Biochemist: The target is a cyclic nucleotide-binding protein from Hyphomicrobiales, or possibly one domain of it: MPFSNSPNHFLASLSSKDGELLRTHLRPMKLPLGVIFYRAEDIIDRVYFPSSGVVSLIVGVSSGQFVEAGMFGRNSVIGASALLDGSVALNQAIGQAEGSGMVGERSALKGLVDRSETLRKLLAAYEQAIFAHVQQVAACNTVHELEARLCRWLLQVRDLIQSDSLPLTQEFLSEMLGVQRSSVTLVARSLQSAGLISYRRGHIQILDLEGLREATCECYNAINSHYQRLTGWTPELNKPPSTRECA

The starting design is a 73-residue minibinder: SLNFSKEELLKMYEALDEFLLKNKHDDDEDTKETRKLAEKAAIAFEDYIFDNDNEEYKIKMIPLFIAFAERIS

Backbone model:
């Protein structure tokens, strides 16, 4: 099985047949911080399968501000829509935490997807997962307090990079959460005073993971439930989905 | 002149934040320089507050706050 040990859950979930279809069409690639994978209205000509790092799905508004609507990582496929029905990006994808992964050309991969119903169904499940993620973030941003939203965001990034050491700035967090920098700073200081995190310029260290889980809103678990149901991915598993008993 | 309370420093930080937001895209050269000063001052405050209100950072921060206040007065 070509990808059974892949850190990317989509690749690790491939059948042996689908894995062989993809094997010679994917190559390793770095996923640098700040790289723009596509902008709104771009033609998506490459598809990425992250092994590590985080890529933010951001939405711009007329004021020039951006707000994060979702994120991609080891539980995702970046540009998957180009393999299903359309190659025009609707929003922007930008590197948020550096990583690595696999990349393939859309033109080569599209033909493989057209020949395999199981591959097409798996890609569709991953598109449904990111859609559910984005929907939950929209609700969360409307109804939940900044402290809970910050905890959710930190936990989500931590789950994807598999590290309690997060390279983040206050200016960056304010942009991603759509709030004033001073508000994020005061909330982050409150989390630090509670012993949940430690902040140094450009870096957040998670100190009490269970405390963050208690401080976040239900949207953290709701998003993870969507990924589990649709793709089988969970943040605590370092293994591919298995035939293990589900409780 | 250098004896600011934490509450006064917080008010200055909020003023820096408001200035940076309002002038984010201003191409005026004088405003660009004031933005650079404001950003430096904001970072100094953040260093201060996250290092348990460390007085060493306060000494570095206050000249930046005064310089900013003078430029916007």
């Amino acid at each position: 099985m070509p990808f059974s040990n892949s850190p990317n859950h989509f690749l690790a979930s491939l059948s042996s047949k689908d894995g062989e279809l993809l094997r010679t069409h994917l190559r390793p690639m770095k996923l640098p911080l700040g790289v723009i994978f596509y902008r709104a209205e771009d033609i998506i000509d490459r598809v990425y399968f992250p092994s590590s790092g985080v890529v933010s799905l951001i939405v711009g508004v007329s004021s020039g501000q951006f707000v994060e609507a979702g994120m991609f990582g080891r539980n995702s496929v970046i540009g998957a829509s180009a393999l299903l029905d359309g190659s025009v990006a609707l929003n922007q994808a930008i590197g948020q935490a550096e990583g690595s992964g696999m990349v393939g050309e859309r033109s080569a991969l599209k033909g493989l997807v057209d020949r395999s119903e199981t591959l097409r169904k798996l890609l569709a499940a991953y598109e449904q997962a990111i859609f559910a993620h984005v929907q939950q973030v929209a609700a969360c941003n409307t109804v939940h307090e900044l402290e809970a939203r910050l905890c959710r965001w930190l936990l989500q990034v931590r789950d994807l990079i598999q590290s309690d050491s997060l390279p983040l700035t206050q200016e960056f967090l304010s942009e991603m959460l759509g709030v004033q920098r001073s508000s994020v700073t005061l909330v982050a200081r409150s989390l630090q005073s509670a012993g949940l995190i430690s902040y140094r310029r450009g870096h957040i260290q998670i100190l009490d993971l269970e405390g963050l889980r208690e401080a976040t809103c239900e949207c953290y678990n709701a998003i993870n439930s969507h990924y589990q149901r649709l793709t089988g991915w969970t943040p605590e598993l370092n293994k591919p989905p298995s035939t293990r008993e589900c409780a | 002149s250098l004896n600011f309370s934490k509450e006064e420093l917080l008010k200055m930080y909020e003023a820096l934040d408001e200035f940076l937001l309002k002038n984010k895209h201003d191409d005026d050269e004088d405003t660009k320089e004031t933005r650079k000063l404001a950003e430096k001052a904001a970072i100094a405050f953040e260093d201060y507050i996250f290092d348990n209100d460390n007085e060493e950072y306060k000494i570095k921060m206050i000249p930046l706050f005064i310089a900013f206040a003078e430029r916007i007065s």

How does it sit?

Structural biologist: All structures and binding outcomes here are computed, not measured. The binder's first two helices face an arginine-rich, largely helical patch. From the first, Tyr13 lies against target Ser182 and Thr185, and Asp17 hydrogen-bonds to Ser182. From the second, Glu39 and Glu46 form salt bridges with target Arg181, and Asp47 with Arg201, while Phe50 nestles among target Gln170, Thr185, Ala188, Arg189 and Tyr199. This is our initial working design, against which candidates are judged until one improves on it.

Biochemist: Could mutating the binder's Phe50 to Leu boost affinity?

Structural biologist: No, it is predicted to reduce binding. Leucine keeps most of the ring's neighbors and the backbone hydrogen bond to target Gln192, but no longer reaches Gln170. Binder Ile49 gains contact with target Thr185, and Asp53 pairs with Arg189, yet these apparently cannot replace the broader ring.

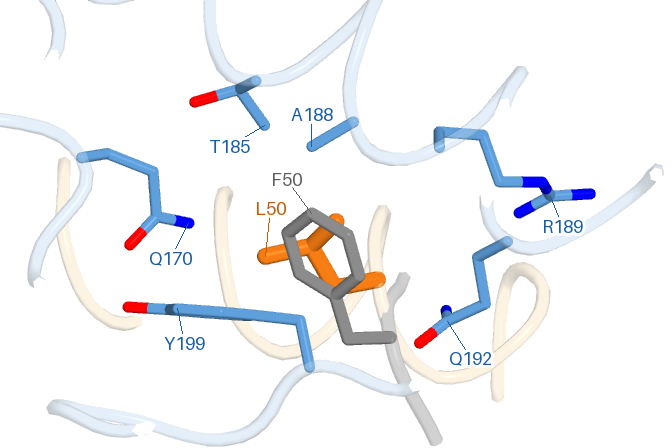
Phe50 to Leu near target Gln170, Thr185 and Tyr199, with the old side chain gray, the new one orange and target residues blue. In every panel, a dashed line is a polar contact in that particular model; the text follows the consensus of the predictions, so the two can differ.

Biochemist: Does Tyr13 to Ile weaken binding?

Structural biologist: Yes, severely, in the prediction. Tyrosine rests on target Ser182 and Thr185 and hydrogen-bonds to the latter. With isoleucine, shorter and lacking a hydroxyl, the binder finds no reliable placement. Both reach and polarity may matter.

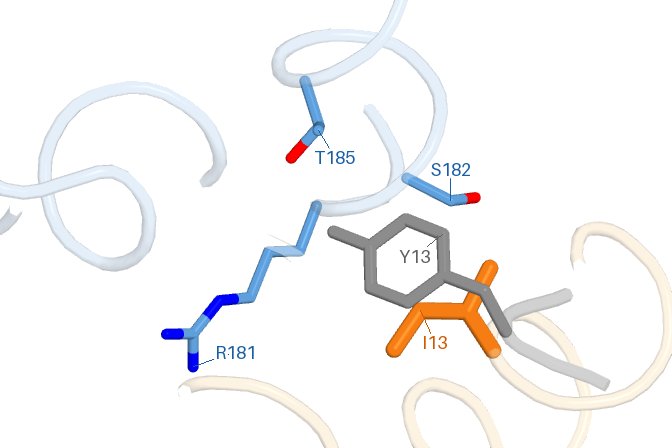
Tyr13 to Ile beside target Arg181, Ser182 and Thr185.

Biochemist: Does Asp51 to Asn leave binding unchanged?

Structural biologist: No, predicted binding falls sharply, and the docking becomes uncertain. Asp51, in the loop after the second helix, has no steady target contact, so contacts don't explain this. Its charge might suit the positive surface nearby.

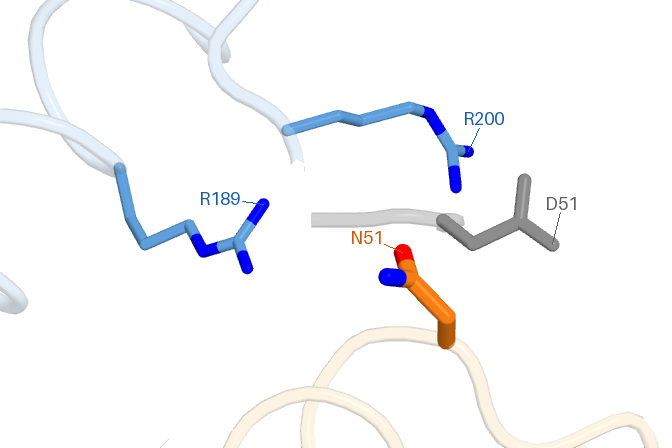
Asp51 to Asn near target Arg189 and Arg200.

Biochemist: Might Phe50 to Ala improve affinity?

Structural biologist: No, binding is expected to drop. A methyl group can hardly cover the ring's footprint from target Gln170 to Tyr199, and no dependable arrangement emerges.

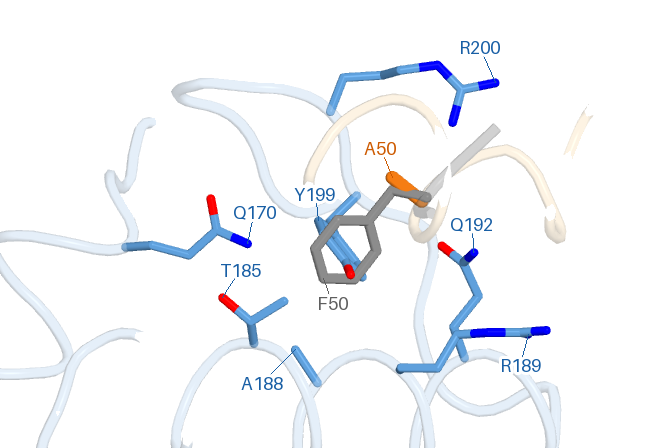
Phe50 to Ala amid target Thr185, Ala188, Arg189 and Tyr199.

Biochemist: Does Ile49 to Val, on the second helix, weaken binding?

Structural biologist: No, modelled binding looks unaffected. Valine loses the packing against target Arg189 but keeps the backbone hydrogen bond to it, and binder Asp53 gains a salt bridge there. The extra carbon seems dispensable, but without a gain, Ile49 stays.

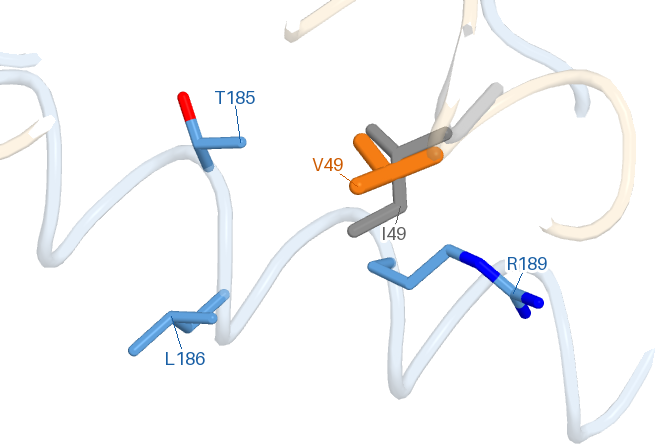
Ile49 to Val beside target Thr185, Leu186 and Arg189.

Biochemist: Is binding unchanged by Phe50 to Ser?

Structural biologist: No, it goes down in the model, with no convincing bound position. Small, polar serine presumably leaves bare the surface that the ring covers around target Ala188 and Tyr199.

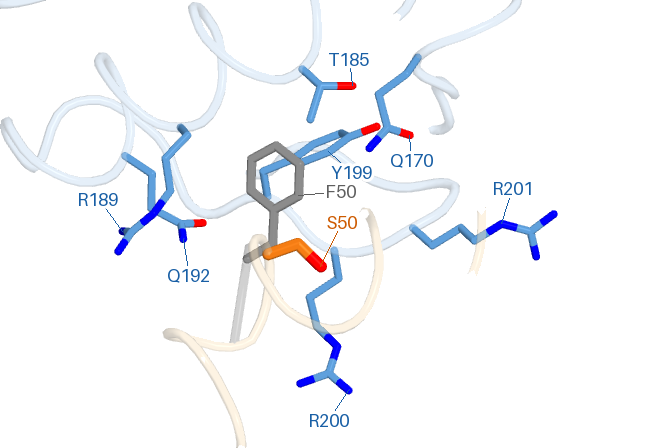
Phe50 to Ser among target Thr185, Arg189 and Tyr199.

Biochemist: Could Asp51 to Pro boost binding?

Structural biologist: No, a reduction is predicted. Unlike aspartate, proline engages target Gln192 through a backbone hydrogen bond, and binder Asp53 pairs with Arg189. But Phe50 trades its own bond to Gln192 for packing and loses target Gln170. Like asparagine, proline removes a negative charge, which may contribute.

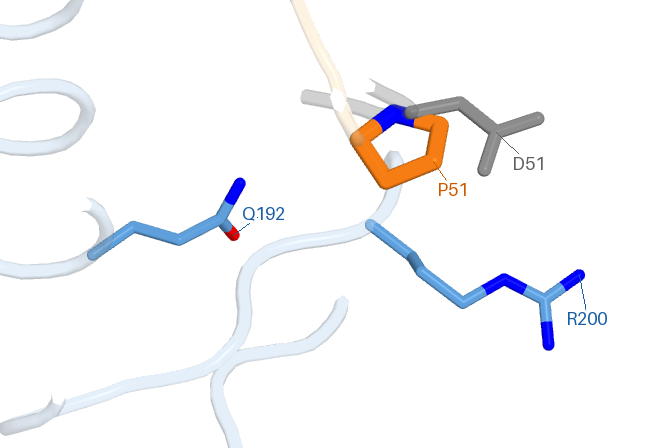
Asp51 to Pro near target Gln192 and Arg200.

Biochemist: Does Asp53 to Ala, in the same loop, weaken binding?

Structural biologist: Yes, the predicted loss is large, and the binder's position becomes doubtful. Asp53 only grazes target Arg189, too little to explain that. Longer-range attraction or loop shape may be involved.

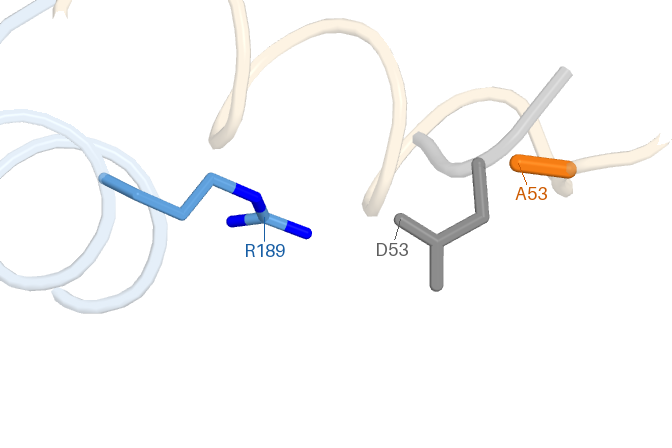
Asp53 to Ala, overlaid on the working design's pose, near target Arg189.

Biochemist: Does Glu46 to Met leave binding as it is?

Structural biologist: No, computed binding drops steeply. Glutamate packs against target Gln170 and pairs with Arg181. Methionine has similar reach but no charge, and yields no trustworthy complex, which points to the salt bridge.

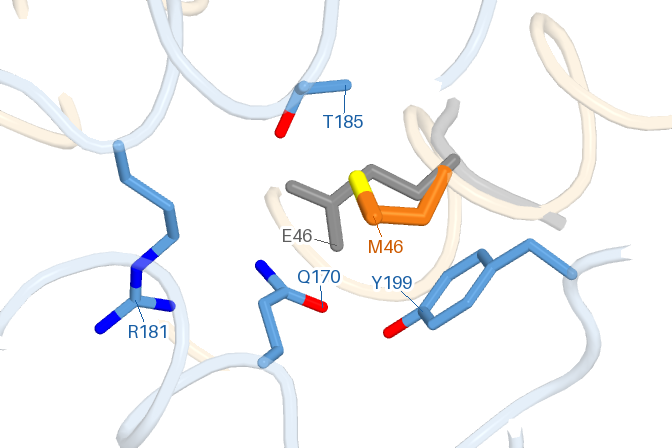
Glu46 to Met beside target Gln170 and Arg181.

Biochemist: Could Glu46 to Ile raise affinity?

Structural biologist: No, it is predicted to bind far more weakly, again without settling into place. A branched hydrocarbon cannot pair with target Arg181 either, so both mutations suggest that this spot needs an acid.

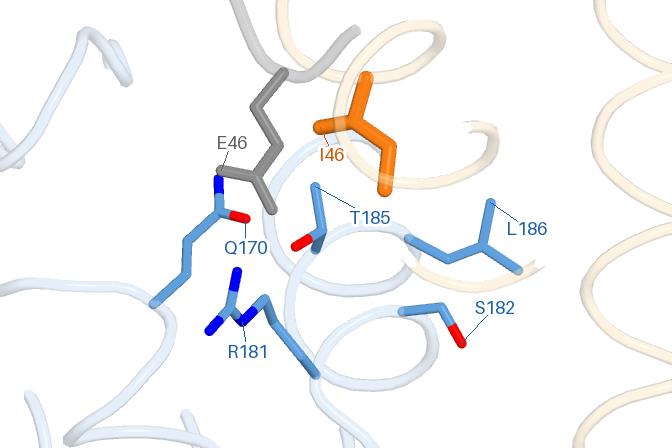
Glu46 to Ile near target Gln170, Arg181 and Thr185.

Biochemist: Does Glu14 to Asp, on the first helix, weaken binding?

Structural biologist: No, it greatly strengthens predicted binding. Glutamate only brushes target Ser182 and Leu186, whereas aspartate hydrogen-bonds to Ser182. Binder Asp17 lets go of that serine, and Tyr13 gains packing and a hydrogen bond with target Arg181. The shorter acid probably lets the helix seat better. This candidate becomes the working design.

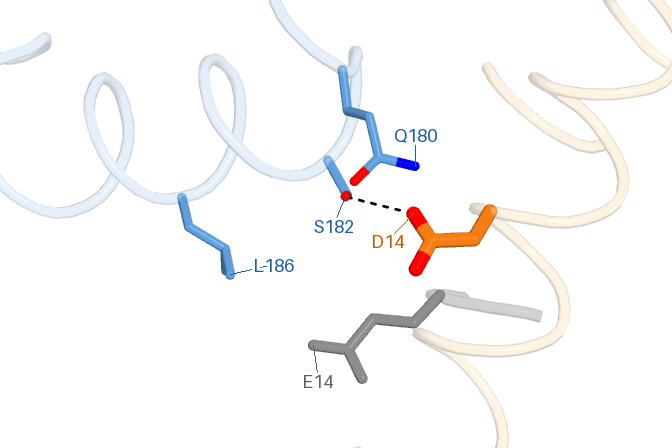
Glu14 to Asp beside target Gln180, Ser182 and Leu186.

Biochemist: With Asp14 in place, does Phe50 to Ile leave binding unchanged?

Structural biologist: No, the model shows a large decline and no secure docking. Isoleucine is hydrophobic, but probably cannot spread from target Gln170 to Tyr199 as a flat ring does. Leucine, alanine and serine lack that breadth too.

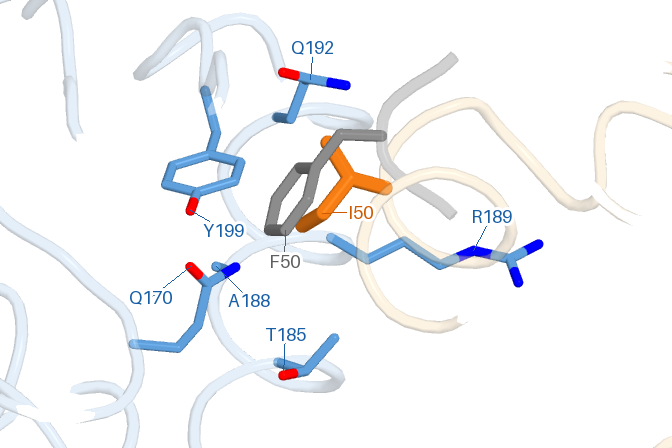
Phe50 to Ile amid target Gln170, Ala188, Arg189 and Tyr199.

Biochemist: Could Lys24 to Arg, in the loop after the first helix, boost affinity?

Structural biologist: No, predicted binding stays level. Either positive side chain forms a salt bridge with target Glu175, so Lys24 remains.

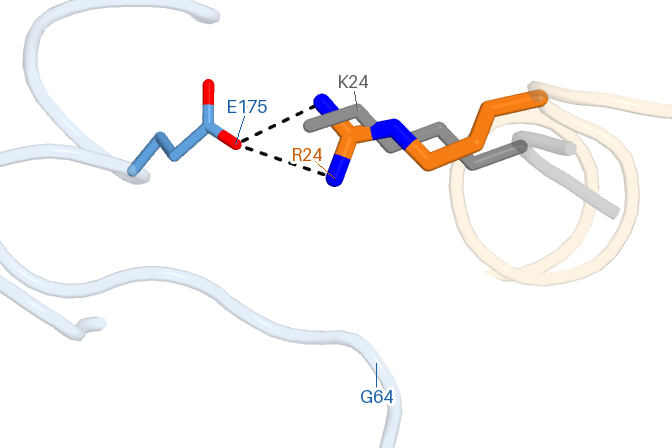
Lys24 to Arg near target Gly64 and Glu175.

Biochemist: Does Leu21 to Arg weaken binding?

Structural biologist: No, it is predicted to strengthen it. Neither side chain at this first-helix position steadily touches the target, so the effect seems indirect. Binder Asp14 adds packing on target Gln180 and a hydrogen bond to the Ser182 backbone, while Asp17 gains a salt bridge with Arg181 and Glu39 loses its own. Arg21 joins Asp14 in the working design.

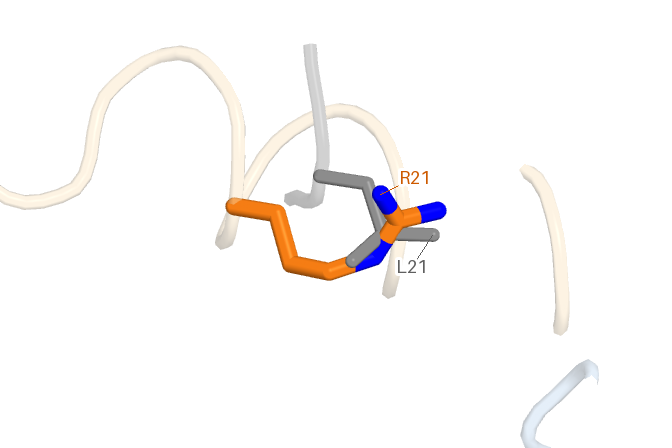
Leu21 to Arg, with no target residue close enough to draw.

Biochemist: Is binding unchanged by Tyr57 to Asp?

Structural biologist: No, it plunges in the prediction, and the placement turns unreliable. Tyr57, on the third helix, has no lasting target contact, so the interface offers no explanation. The ring may support the binder's own fold.

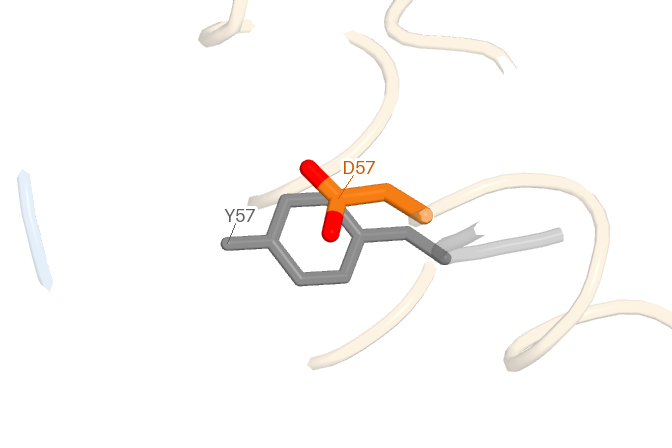
Tyr57 to Asp, with no target residue within drawing range.

Biochemist: Might Asp17 to Ser improve binding?

Structural biologist: No, it is expected to stay level. Serine still lies against target Arg181 but gives up the salt bridge, perhaps tolerable because binder Glu46 also pairs with that arginine. Asp17 is retained.

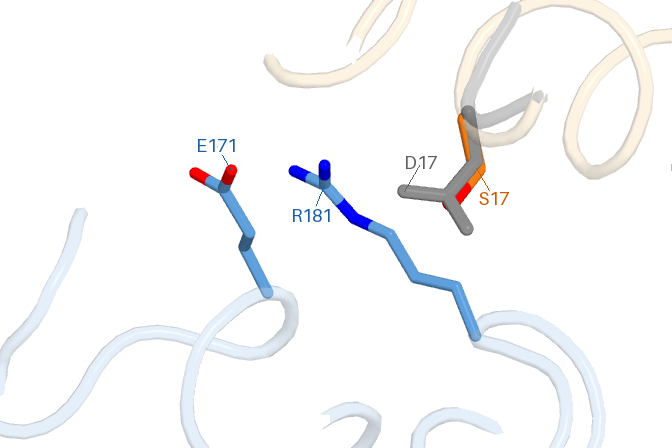
Asp17 to Ser near target Glu171 and Arg181.

Biochemist: Now that Arg21 is present, does Lys24 to Arg weaken binding?

Structural biologist: No, predicted binding looks unaffected. Lysine now only skims target Glu175, while arginine pairs with both Glu171 and Glu175. However, binder Asp17 comes close to the like-charged Glu171, possibly offsetting the benefit. Lys24 stays.

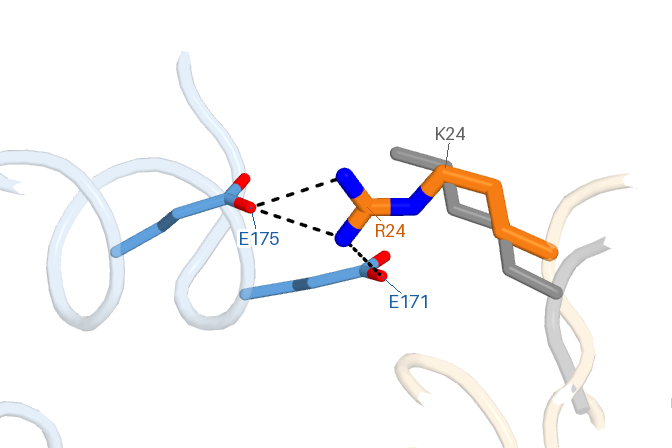
Lys24 to Arg beside target Glu171 and Glu175.

Biochemist: Does Asp47 to Tyr leave binding unchanged?

Structural biologist: No, computed binding goes down heavily. Aspartate forms a salt bridge with target Arg201, which tyrosine scarcely reaches. Binder Ile49 gains packing on target Thr185, apparently a poor exchange for the charge pair.

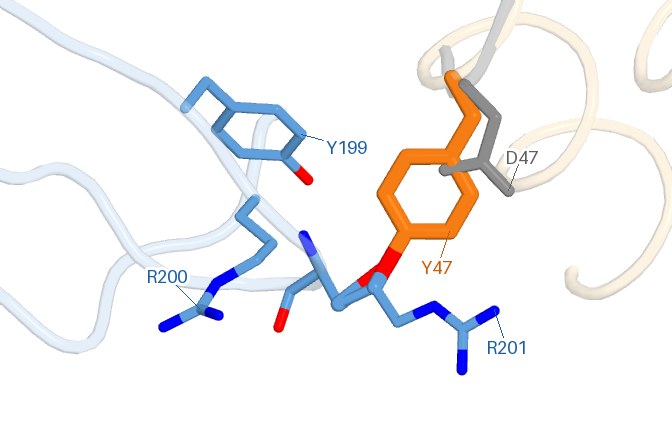
Asp47 to Tyr near target Tyr199, Arg200 and Arg201.

Biochemist: Which design comes out best?

Structural biologist: The one carrying Glu14 to Asp and Leu21 to Arg, with a confidently modelled interface and far better predicted binding than the start: SLNFSKEELLKMYDALDEFLRKNKHDDDEDTKETRKLAEKAAIAFEDYIFDNDNEEYKIKMIPLFIAFAERIS

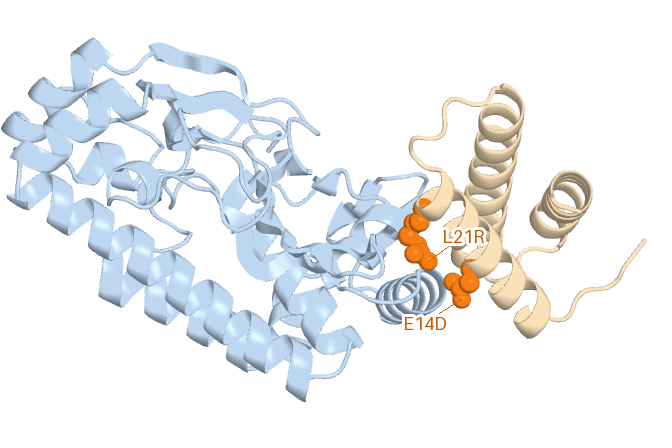
The final complex, with the target pale blue, the binder pale orange and the mutated Asp14 and Arg21 side chains as orange spheres.

Biochemist: What does this target want from a binder?

Structural biologist: The predictions favor aromatic anchors flanked by well-placed acids. On the binder, that means a broad ring at 50 for the patch around target Ala188 and Tyr199, and a hydrogen-bonding tyrosine at 13 against Arg181 and Thr185. Glu46 should meet target Arg181, Asp47 should meet Arg201, and a short acid at 14 suits Ser182.

They also favor Arg21, Asp51, Asp53 and Tyr57 in the binder, although these barely meet the target, if at all. Positions 17, 24 and 49 tolerate the modest changes tried, and extra salt bridges do not guarantee a predicted gain. Avoid replacing the anchoring rings with smaller side chains or neutralizing the acids at 46, 47, 51 and 53.